# Mutating a nanobody against a Wenjunlia tyrosinilytica methyltransferase family protein

Target, possibly a single domain of the protein: MKPDAVTTAGDAKGQTATSFAPEASDADPPSPNAIFELTSAYRASRVLTAAVELDLFGMLAAGPAGEERIREELGLHPRGAGDFLDALVVLGLLERADGEYRNSPLSARYLDRGQPTYLGGCAELSASTVFPAWARLTTALRTGEPQVEPPSDDTRGRIRQEDPDRFRRFLSSMDAVNGRLAEELARCVDWSRYG

Starting nanobody (VHH): DVQLVESGGGLVQPGGSLRLSCAASGDLGLILAIGWYRQAPGKQRELVATIRLVGGPKYADSVKGRFTISRDNAKNTVYLQMNSLRPEDTAVYYCNAIVLGDFVSLYDYWGQGTLVTVSS

Co-folded model of the target and the binder:
């Protein structure tokens, strides 16, 4: 099977038609691509966490859907929606057939809120709290201080009031994940202030 | 941009081996999948093997056990080791990379292709 979801045309760079050109020698300087991959690595995580924030996998738990229906249900602008969904297919989080998307086995097990193995609460926390804290890593290294604003009692109450299901999903994800991961998350968030 | 330069094609006897190389370069950053497709005369382009960021190597059924895809991160080069070649493996082999760019733009890059001929 060809990867149908990713056959969209991109620019073929102006490489000459030299099918038998000599292989590049080992004397060439090392490629900078490892650096570019490291600096861009967050993009795949943001695609995953955006899909979780949108509840895309929960929507698709009811059955496959085409792009138009997904856009309508989730309030997505047409610009970029197709590429977003196709990126999820290439990442192995969705499958595409006959113009429709469905959850992959991986997403159906771990990103569908109806499953006891749901891990999407960790993805939601990553997007809202952990990524911003990591964006301040240089400051943390220079000061030795956590870079996450501790939530006030008002902030905790507002989070529960505004999205109690999100808070419940986070707690369920902590229960499903080893306590060591919870300790790693606690280093970025001062849980002692949450009680 | 990702730029793909293929090499290693040629004429080989049935049962022989070839190694294709695809040197990837550019500054776009995140490659979600990189690998090889082929197109025989009169046929549609088909997947041969790809290395996915998530999930690792994937092979067409017709080449499993005979072909091995690998990547040298230091050289940013993807290899296709083709063993036990058959006349039906005769095709133009294309390197393909799927790259996630800014603002969730998905780019599908192709090399120019390298001809592999397996003559009986």
């Amino acid at each position: 099977m060809k990867p149908d979801a990713v056959t969209t045309a991109g620019d073929a760079k102006g490489q000459t038609a030299t099918s038998f050109a000599p292989e590049a020698s080992d004397a060439d300087p090392p490629s900078p691509n490892a650096i570019f991959e490291l600096t861009s690595a967050y993009r795949a995580s943001r695609v995953l966490t955006a899909a979780v924030e949108l509840d895309l996998f929960g929507m698709l738990a009811a059955g496959p859907a085409g792009e138009e229906r997904i856009r309508e249900e989730l309030g997505l602008h047409p610009r970029g929606a197709g590429d977003f969904l196709d990126a999820l297919v290439v990442l192995g989080l969705l499958e595409r057939a006959d113009g429709e998307y469905r959850n992959s086995p991986l997403s159906a097990r771990y990103l569908d809120r109806g499953q006891p193995t749901y891990l999407g609460g960790c993805a939601e926390l990553s997007a809202s709290t952990v990524f911003p804290a990591w964006a301040r890593l240089t400051t943390a290294l220079r000061t030795g201080e956590p870079q996450v604003e501790p939530p006030s009692d008002d902030t905790r109450g507002r989070i529960r009031q505004e999205d109690p299901d999100r808070f419940r999903r986070f707690l369920s994800s902590m229960d499903a994940v080893n306590g060591r991961l919870a300790e790693e998350l606690a280093r970025c968030v001062d849980w002692s202030r949450y009680g | 941009d990702v730029q793909l330069v293929e090499s290693g094609g040629g004429l080989v006897q049935p049962g022989g081996s070839l190694r294709l190389s695809c040197a990837a370069s550019g500054d776009l950053g995140l490659i979600l999948a990189i690998g090889w497709y082929r197109q025989a005369p009169g046929k549609q382009r088909e997947l041969v093997a790809t290395i996915r960021l998530v999930g690792g190597p994937k092979y067409a059924d017709s080449v499993k056990g005979r072909f091995t895809i690998s990547r040298d991160n230091a050289k940013n080069t993807v290899y296709l080791q083709m063993n036990s070649l058959r006349p039906e493996d005769t095709a133009v082999y294309y390197c393909n990379a799927i790259v996630l760019g800014d603002f969730v733009s998905l780019y599908d890059y192709w090399g120019q292709g390298t001809l592999v001929t397996v003559s009986s």

The site was largely helical. One target stretch, N33 to A44, faced the nanobody's CDR1 and framework, with CDR3 reaching its R43. Another, D83 to L91, was touched by all three CDRs. Numbering is sequential along each chain rather than by an antibody scheme, and all mutations are in the nanobody. Every structure and binding effect here is a computed prediction, not an experimental measurement.

## G101Q+Y109W

In CDR3, G101 only grazed target R43, and Y109 had no consistent target contact. The variant was predicted to weaken binding relative to the starting design, which remained the current lead. It could not be placed reliably on the target. The loop may need a flexible glycine at 101, though the tryptophan could also have been responsible.

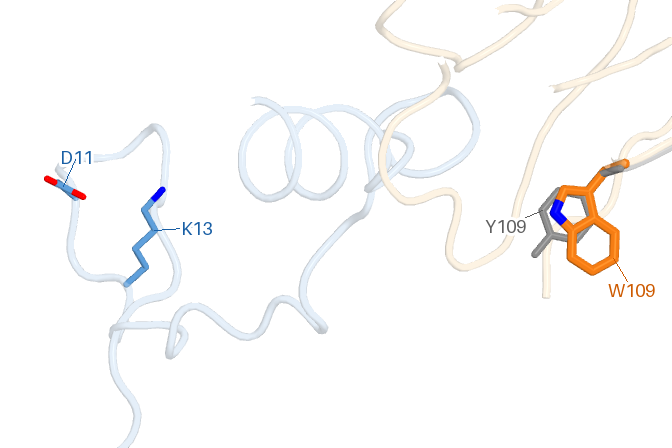
Y109W near target D11 and K13, with the old side chain gray, the new one orange and target residues blue. These views use one predicted model apiece and draw its polar contacts as dashes; the text follows the consensus of the predictions, so the two can differ.

## D27A+Y109R

D27 in CDR1 rested against target F36, while Y109 made no lasting contact. Predicted binding was essentially unchanged, so the starting design stayed. The nanobody shifted, but A27 still touched F36 and R109 found no steady partner. That aromatic contact apparently did not need the aspartate's charge.

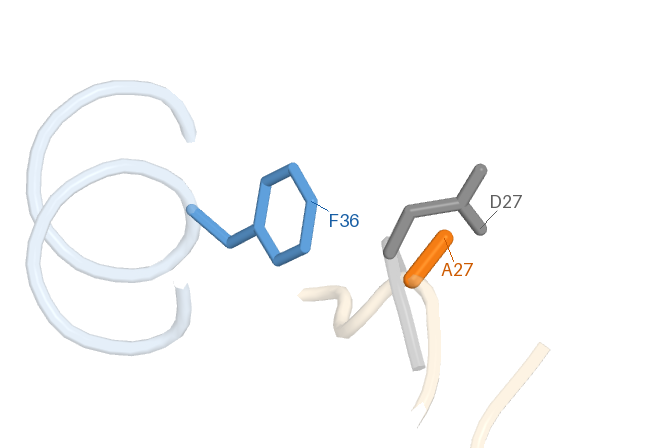
D27A beside target F36.

## G55L+S105K

G55 in CDR2 had no stable contact, and S105 in CDR3 only brushed target D83. This pair was predicted to strengthen binding and became the current lead.

L55 packed against target G92, and K105 formed a salt bridge with target D83. The nanobody moved, loosening V54 from target L91. Leucine can cover the backbone that a glycine leaves exposed, and lysine complements an acid, so either could have supplied the gain.

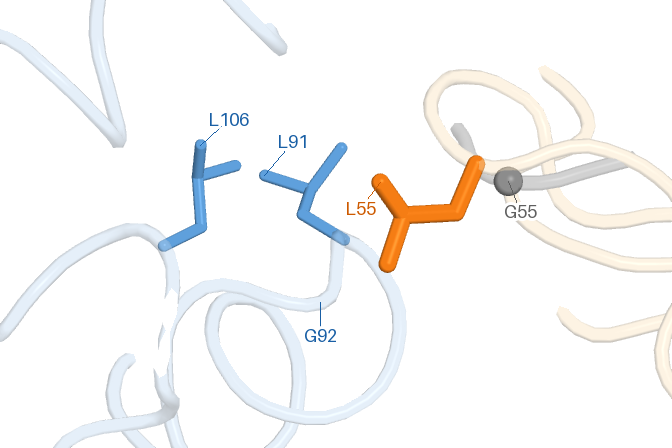
G55L with target L91, G92 and L106.

## G101R+L106I

G101 skimmed target R43. Nanobody L106, in CDR3, hydrogen-bonded through its backbone to target D83 and packed against D83, D86 and A87. The variant was expected to be a much weaker binder and was dropped. No dependable complex emerged. Arginine may have been repelled by R43, and isoleucine's branch close to the backbone may have fitted the helix poorly.

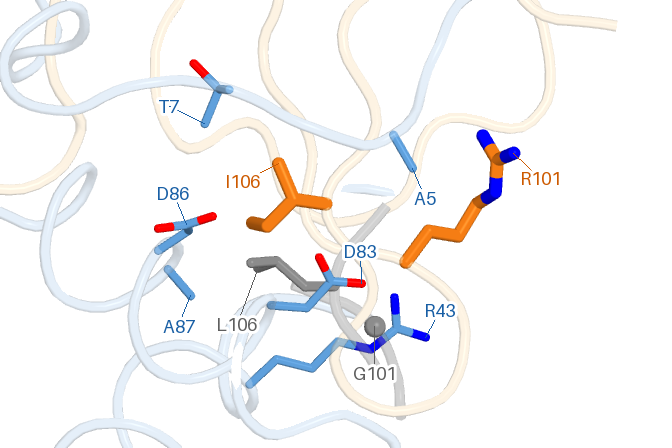
L106I and G101R with target residues including R43, D83, D86 and A87.

## V54F+I98F+V104I

V54 in CDR2 now hardly reached target L91. In CDR3, I98 lay against target V90 and V104 against target F84. The triple mutant outperformed the current lead in silico and replaced it.

F54 spanned target A44 and L91, F98 kept the V90 contact, and I104 reached target G80 as well as F84. The nanobody shifted, and D27 lost its packing on target F36. Larger hydrophobic side chains probably filled spare room over this nonpolar surface.

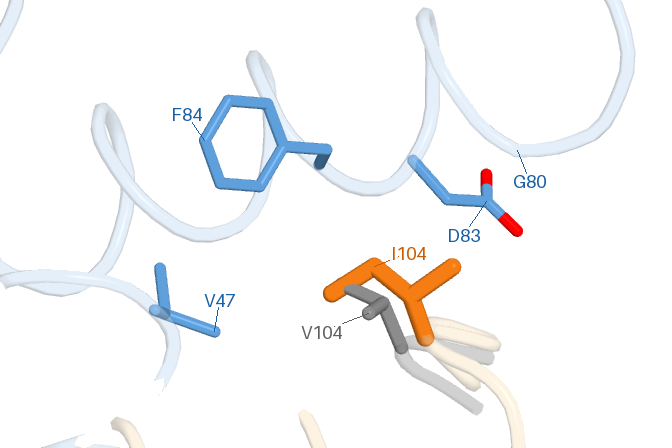
V104I with target V47, G80, D83 and F84.

## F98D+G101Y+L106Y

F98 covered target V90, G101 sat at the edge of target R43, and nanobody L106 held target D83 and D86. Binding was predicted to weaken sharply, and the current lead was kept. The variant's position was too uncertain to assign contacts. An aspartate against valine would bury an unpaired charge, and either tyrosine could have crowded the loop.

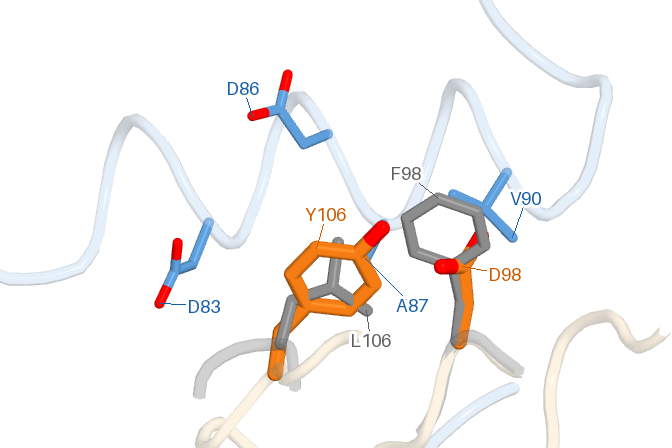
L106Y and F98D with target D83, D86, A87 and V90, the variant laid onto the earlier design's pose.

## G29T+L30Q+L100G

In CDR1, G29 lightly touched target F36, E37, S40 and R43, while L30 nestled against S40, A41, R43 and A44. L100 in CDR3 packed against target R43 and hydrogen-bonded to it through the backbone. This variant underperformed badly in silico and was discarded. It had no well-defined binding mode. Losing both leucines probably stripped nonpolar cover from the helix, and threonine may not have fitted the glycine's space.

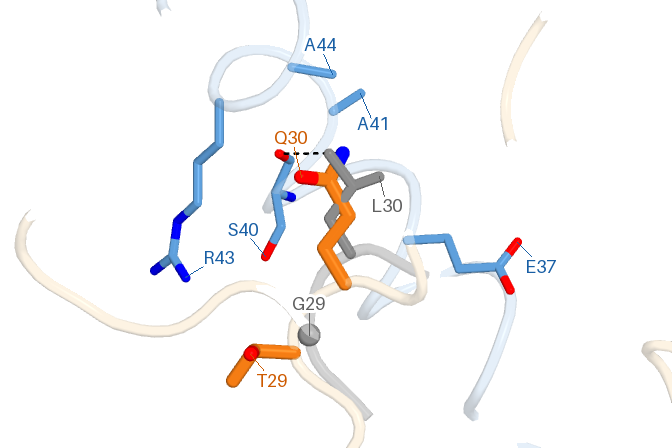
L30Q and G29T with target E37, S40, A41, R43 and A44.

## L32D+D102E+L106F

L32 in CDR1 sat on target A87, V90 and L91. D102 in CDR3 formed a salt bridge with target R43, and nanobody L106 contacted target D83 and D86. A far weaker binder was expected, so nothing was carried forward. No trustworthy placement was found. Putting a charge on the hydrophobic patch under position 32 is an obvious suspect, but the longer acid and bulkier ring were not tested separately.

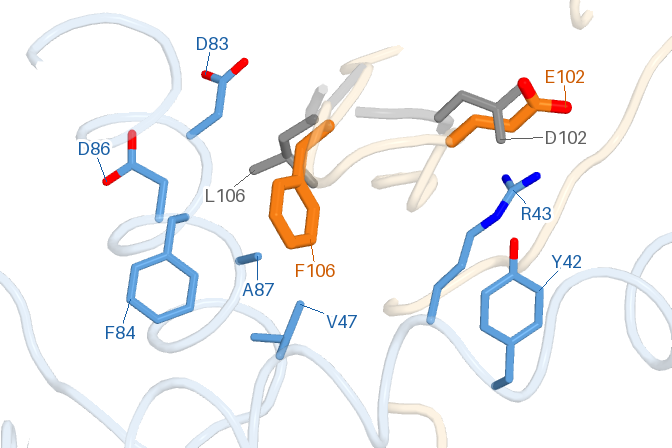
L106F and D102E with target residues including R43, D83, D86 and A87, the variant laid onto the earlier design's pose.

## F54V+L55I+I104V

F54 touched target A44 and L91, L55 touched target G92, and I104 touched target G80 and F84. The combination was predicted to weaken binding and was not kept.

In a shifted complex, I55 still met G92, but V54 barely reached L91 and V104 retained only F84. Reversing two earlier mutations thus removed the contacts they had added, which suggests that the extra reach mattered at one or both positions.

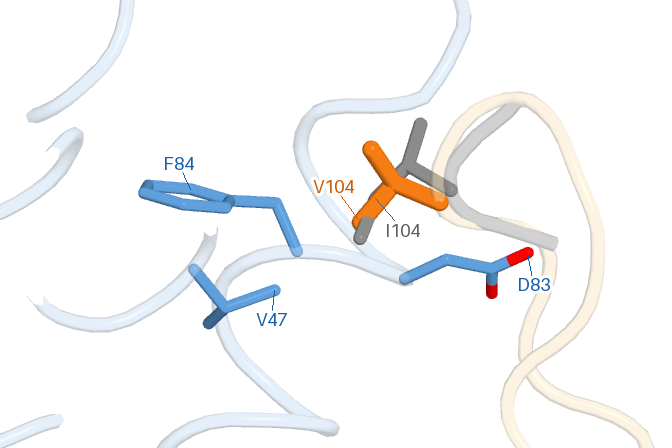
I104V with target V47, D83 and F84, the old binder laid onto the new pose.

## I104P+K105S

I104 lay across target G80 and F84, next to the salt bridge between K105 and target D83. The variant underperformed in silico, leaving the current lead in place. The nanobody moved, P104 kept F84 but lost G80, and S105 only grazed D83. Less packing, the missing charge pair and proline's backbone restriction could each have contributed.

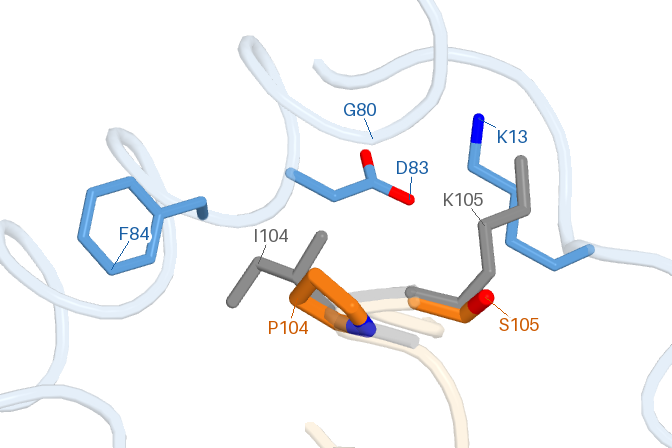
I104P and K105S with target K13, G80, D83 and F84, the old binder laid onto the new pose.

## G26L+L100F

G26 in CDR1 had no persistent contact, while L100 engaged target R43 through packing and a backbone hydrogen bond. This variant was expected to be a weaker binder and was set aside.

L26 reached target P32 and F36, and F100 kept the R43 interactions while adding target V47 and A87. These added contacts do not explain the loss. The nanobody adopted a different binding arrangement, which may have been less favorable overall.

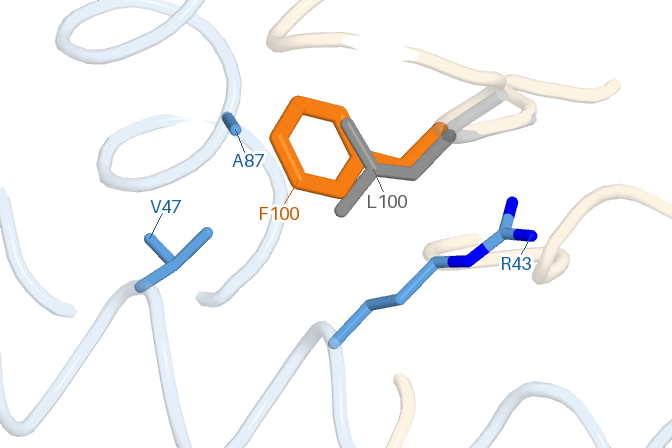
L100F with target R43, V47 and A87, the old binder laid onto the new pose.

## L30I+L32N+F54R

L30 covered the target helix from S40 to A44, L32 covered target A87, V90 and L91, and F54 bridged target A44 and L91. Predicted binding weakened greatly, and the current lead stood. The model could not settle on a complex. Asparagine and arginine probably suited this continuous nonpolar surface poorly, which leaves the effect of the milder L30I unknown.

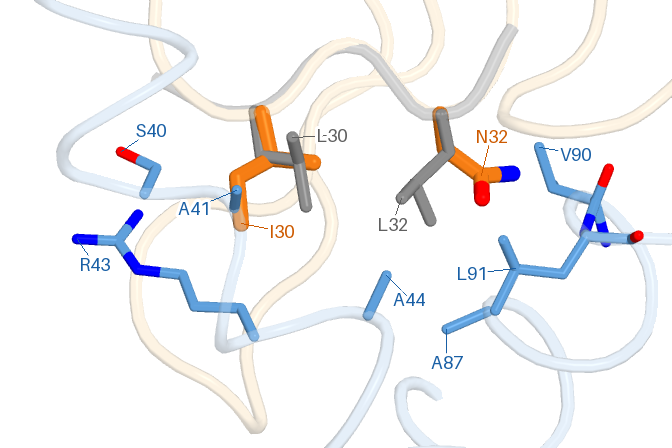
L30I and L32N with target residues including S40, A44, V90 and L91, the variant laid onto the earlier design's pose.

## L32R+I104F

L32 packed against target A87, V90 and L91, and I104 against target G80 and F84. The pair was predicted to weaken binding severely and was rejected. No reliable contacts could be read. Arginine would bring both bulk and charge to a hydrophobic patch, and phenylalanine may have exceeded the room at 104.

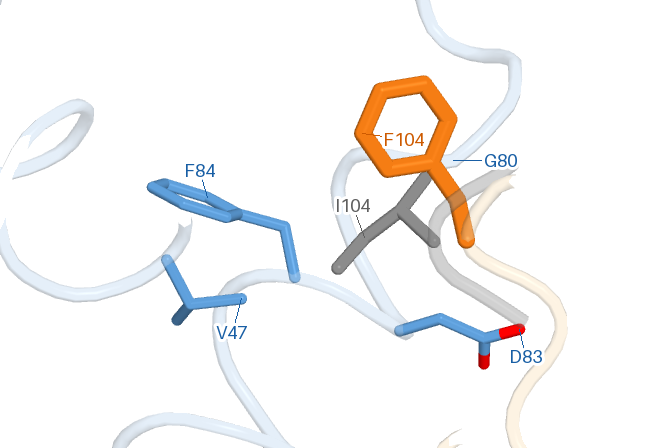
I104F with target V47, G80, D83 and F84, the variant laid onto the earlier design's pose.

## L28H+I31T

In CDR1, L28 made only glancing contact with target N33 and F36, as did I31 with target E37. The variant was expected to be a stronger binder and became the current lead.

H28 hydrogen-bonded to N33 and E37, and T31 bonded to E37 through both backbone and side chain. The nanobody shifted, and its framework R71 lost a salt bridge with E37. Giving this polar patch hydrogen-bonding partners in place of loosely engaged hydrophobic groups apparently outweighed that loss.

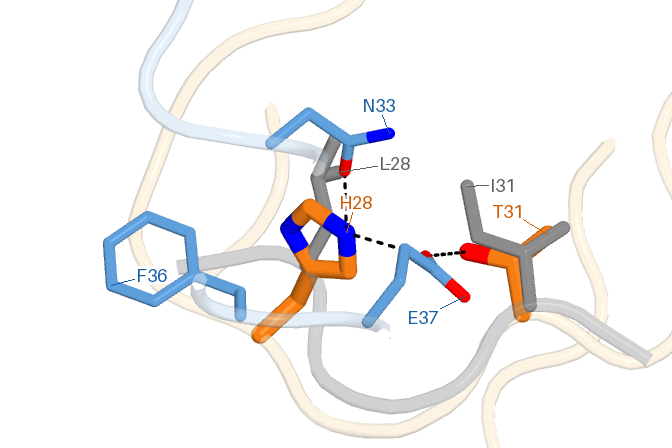
L28H and I31T with target N33, F36 and E37.

## R52L+G101S+L106Q

R52 in CDR2 brushed target V90, and G101 brushed target R43. Nanobody L106 still had its backbone bond to target D83 and its packing against D83 and D86. The variant underperformed by a wide margin in silico and was not adopted.

L52 remained marginal, S101 made a backbone hydrogen bond to R43, and Q106 scarcely touched D83. As the nanobody shifted, D102 lost its salt bridge with R43 and I104 left target G80 and F84. H28 gained target F36, F98 gained target D86, and R71 regained target E37, evidently without compensating. The pattern suggests that CDR3 had lost much of its grip.

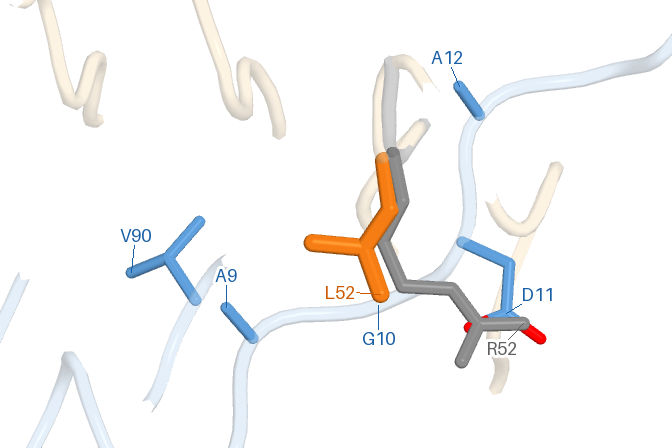
R52L with target A9, G10, D11, A12 and V90, the old binder laid onto the new pose.

## G26W+L32Y

G26 lay just within reach of target F36, and L32 occupied the patch formed by target A87, V90 and L91. Much weaker binding was predicted, so the current lead was retained. The variant lacked a credible placement. Tyrosine may have been too large or polar for the leucine's spot, though tryptophan could also have disturbed CDR1.

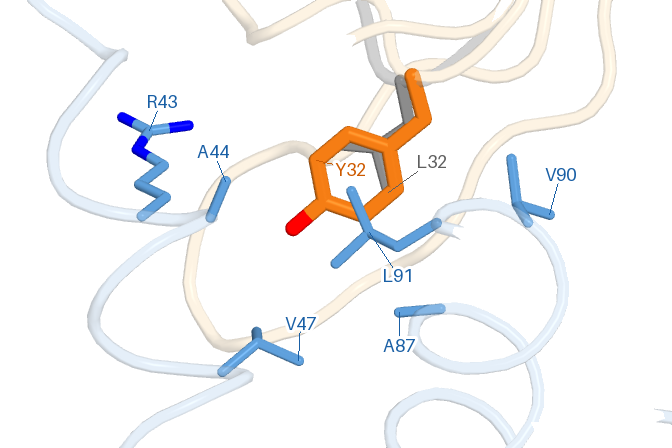
L32Y with target residues including A87, V90 and L91.

## D27G+T31S+L53N

D27 barely met target F36, T31 hydrogen-bonded to target E37, and L53 in CDR2 skimmed target A44 and L91. These mutations were predicted to weaken binding and were not kept.

After a shift, G27 still grazed F36, N53 lightly touched E37, and S31 kept only the backbone bond to E37. Threonine's methyl group may have helped orient its hydroxyl, although the other two mutations could share the blame.

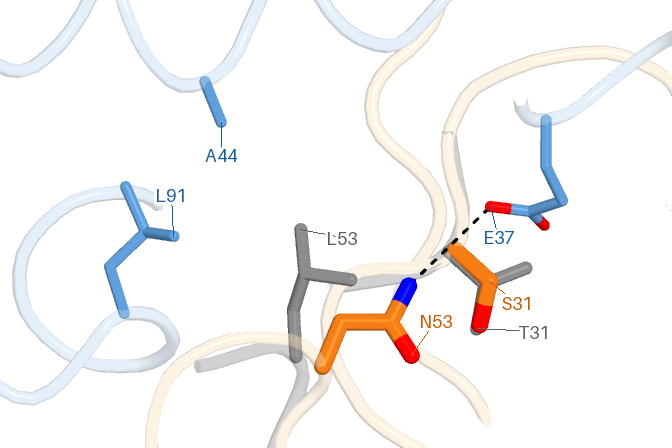
T31S and L53N with target E37, A44 and L91.

## The best design and what this target wants

The best design carried L28H+I31T+V54F+G55L+I98F+V104I+S105K. It was expected to be a much stronger binder than the start, and its interface was modelled with confidence. Framework residues also took part, with A74 hydrogen-bonding backbone to backbone with target S31, and N76 bonding to target N33.

Final sequence: DVQLVESGGGLVQPGGSLRLSCAASGDHGLTLAIGWYRQAPGKQRELVATIRLFLGPKYADSVKGRFTISRDNAKNTVYLQMNSLRPEDTAVYYCNAFVLGDFIKLYDYWGQGTLVTVSS

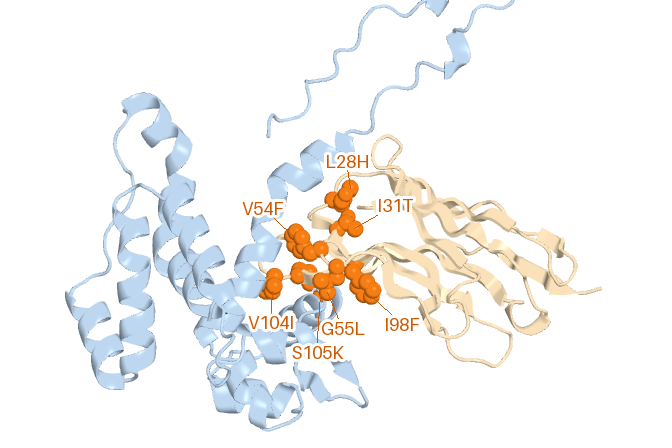
The whole final complex, with the target pale blue, the nanobody pale orange and side chains that differ from the start as orange spheres.

The predictions favored a hydrophobic center: nanobody L30 on target S40, A41 and A44, L32 on A87, V90 and L91, F54 across A44 and L91, and F98 on V90. Aliphatic side chains extended it, with L55 on target G92 and I104 on target G80 and F84.

Around that center, they favored matched polar groups and charges. Nanobody H28 and T31 supplied hydrogen bonds to the target's N33 and E37 patch, D102 paired with target R43, and K105 paired with target D83. The leucines at nanobody positions 100 and 106 added packing and backbone bonds to those same charged residues.

The predictions argued against polar or charged groups in the center, and against assuming that more bulk or more contacts must help. Every variant that replaced nanobody L30, L32, L100, G101 or L106 underperformed in silico. Because mutations always came in groups, these preferences are inferences from combinations rather than isolated effects.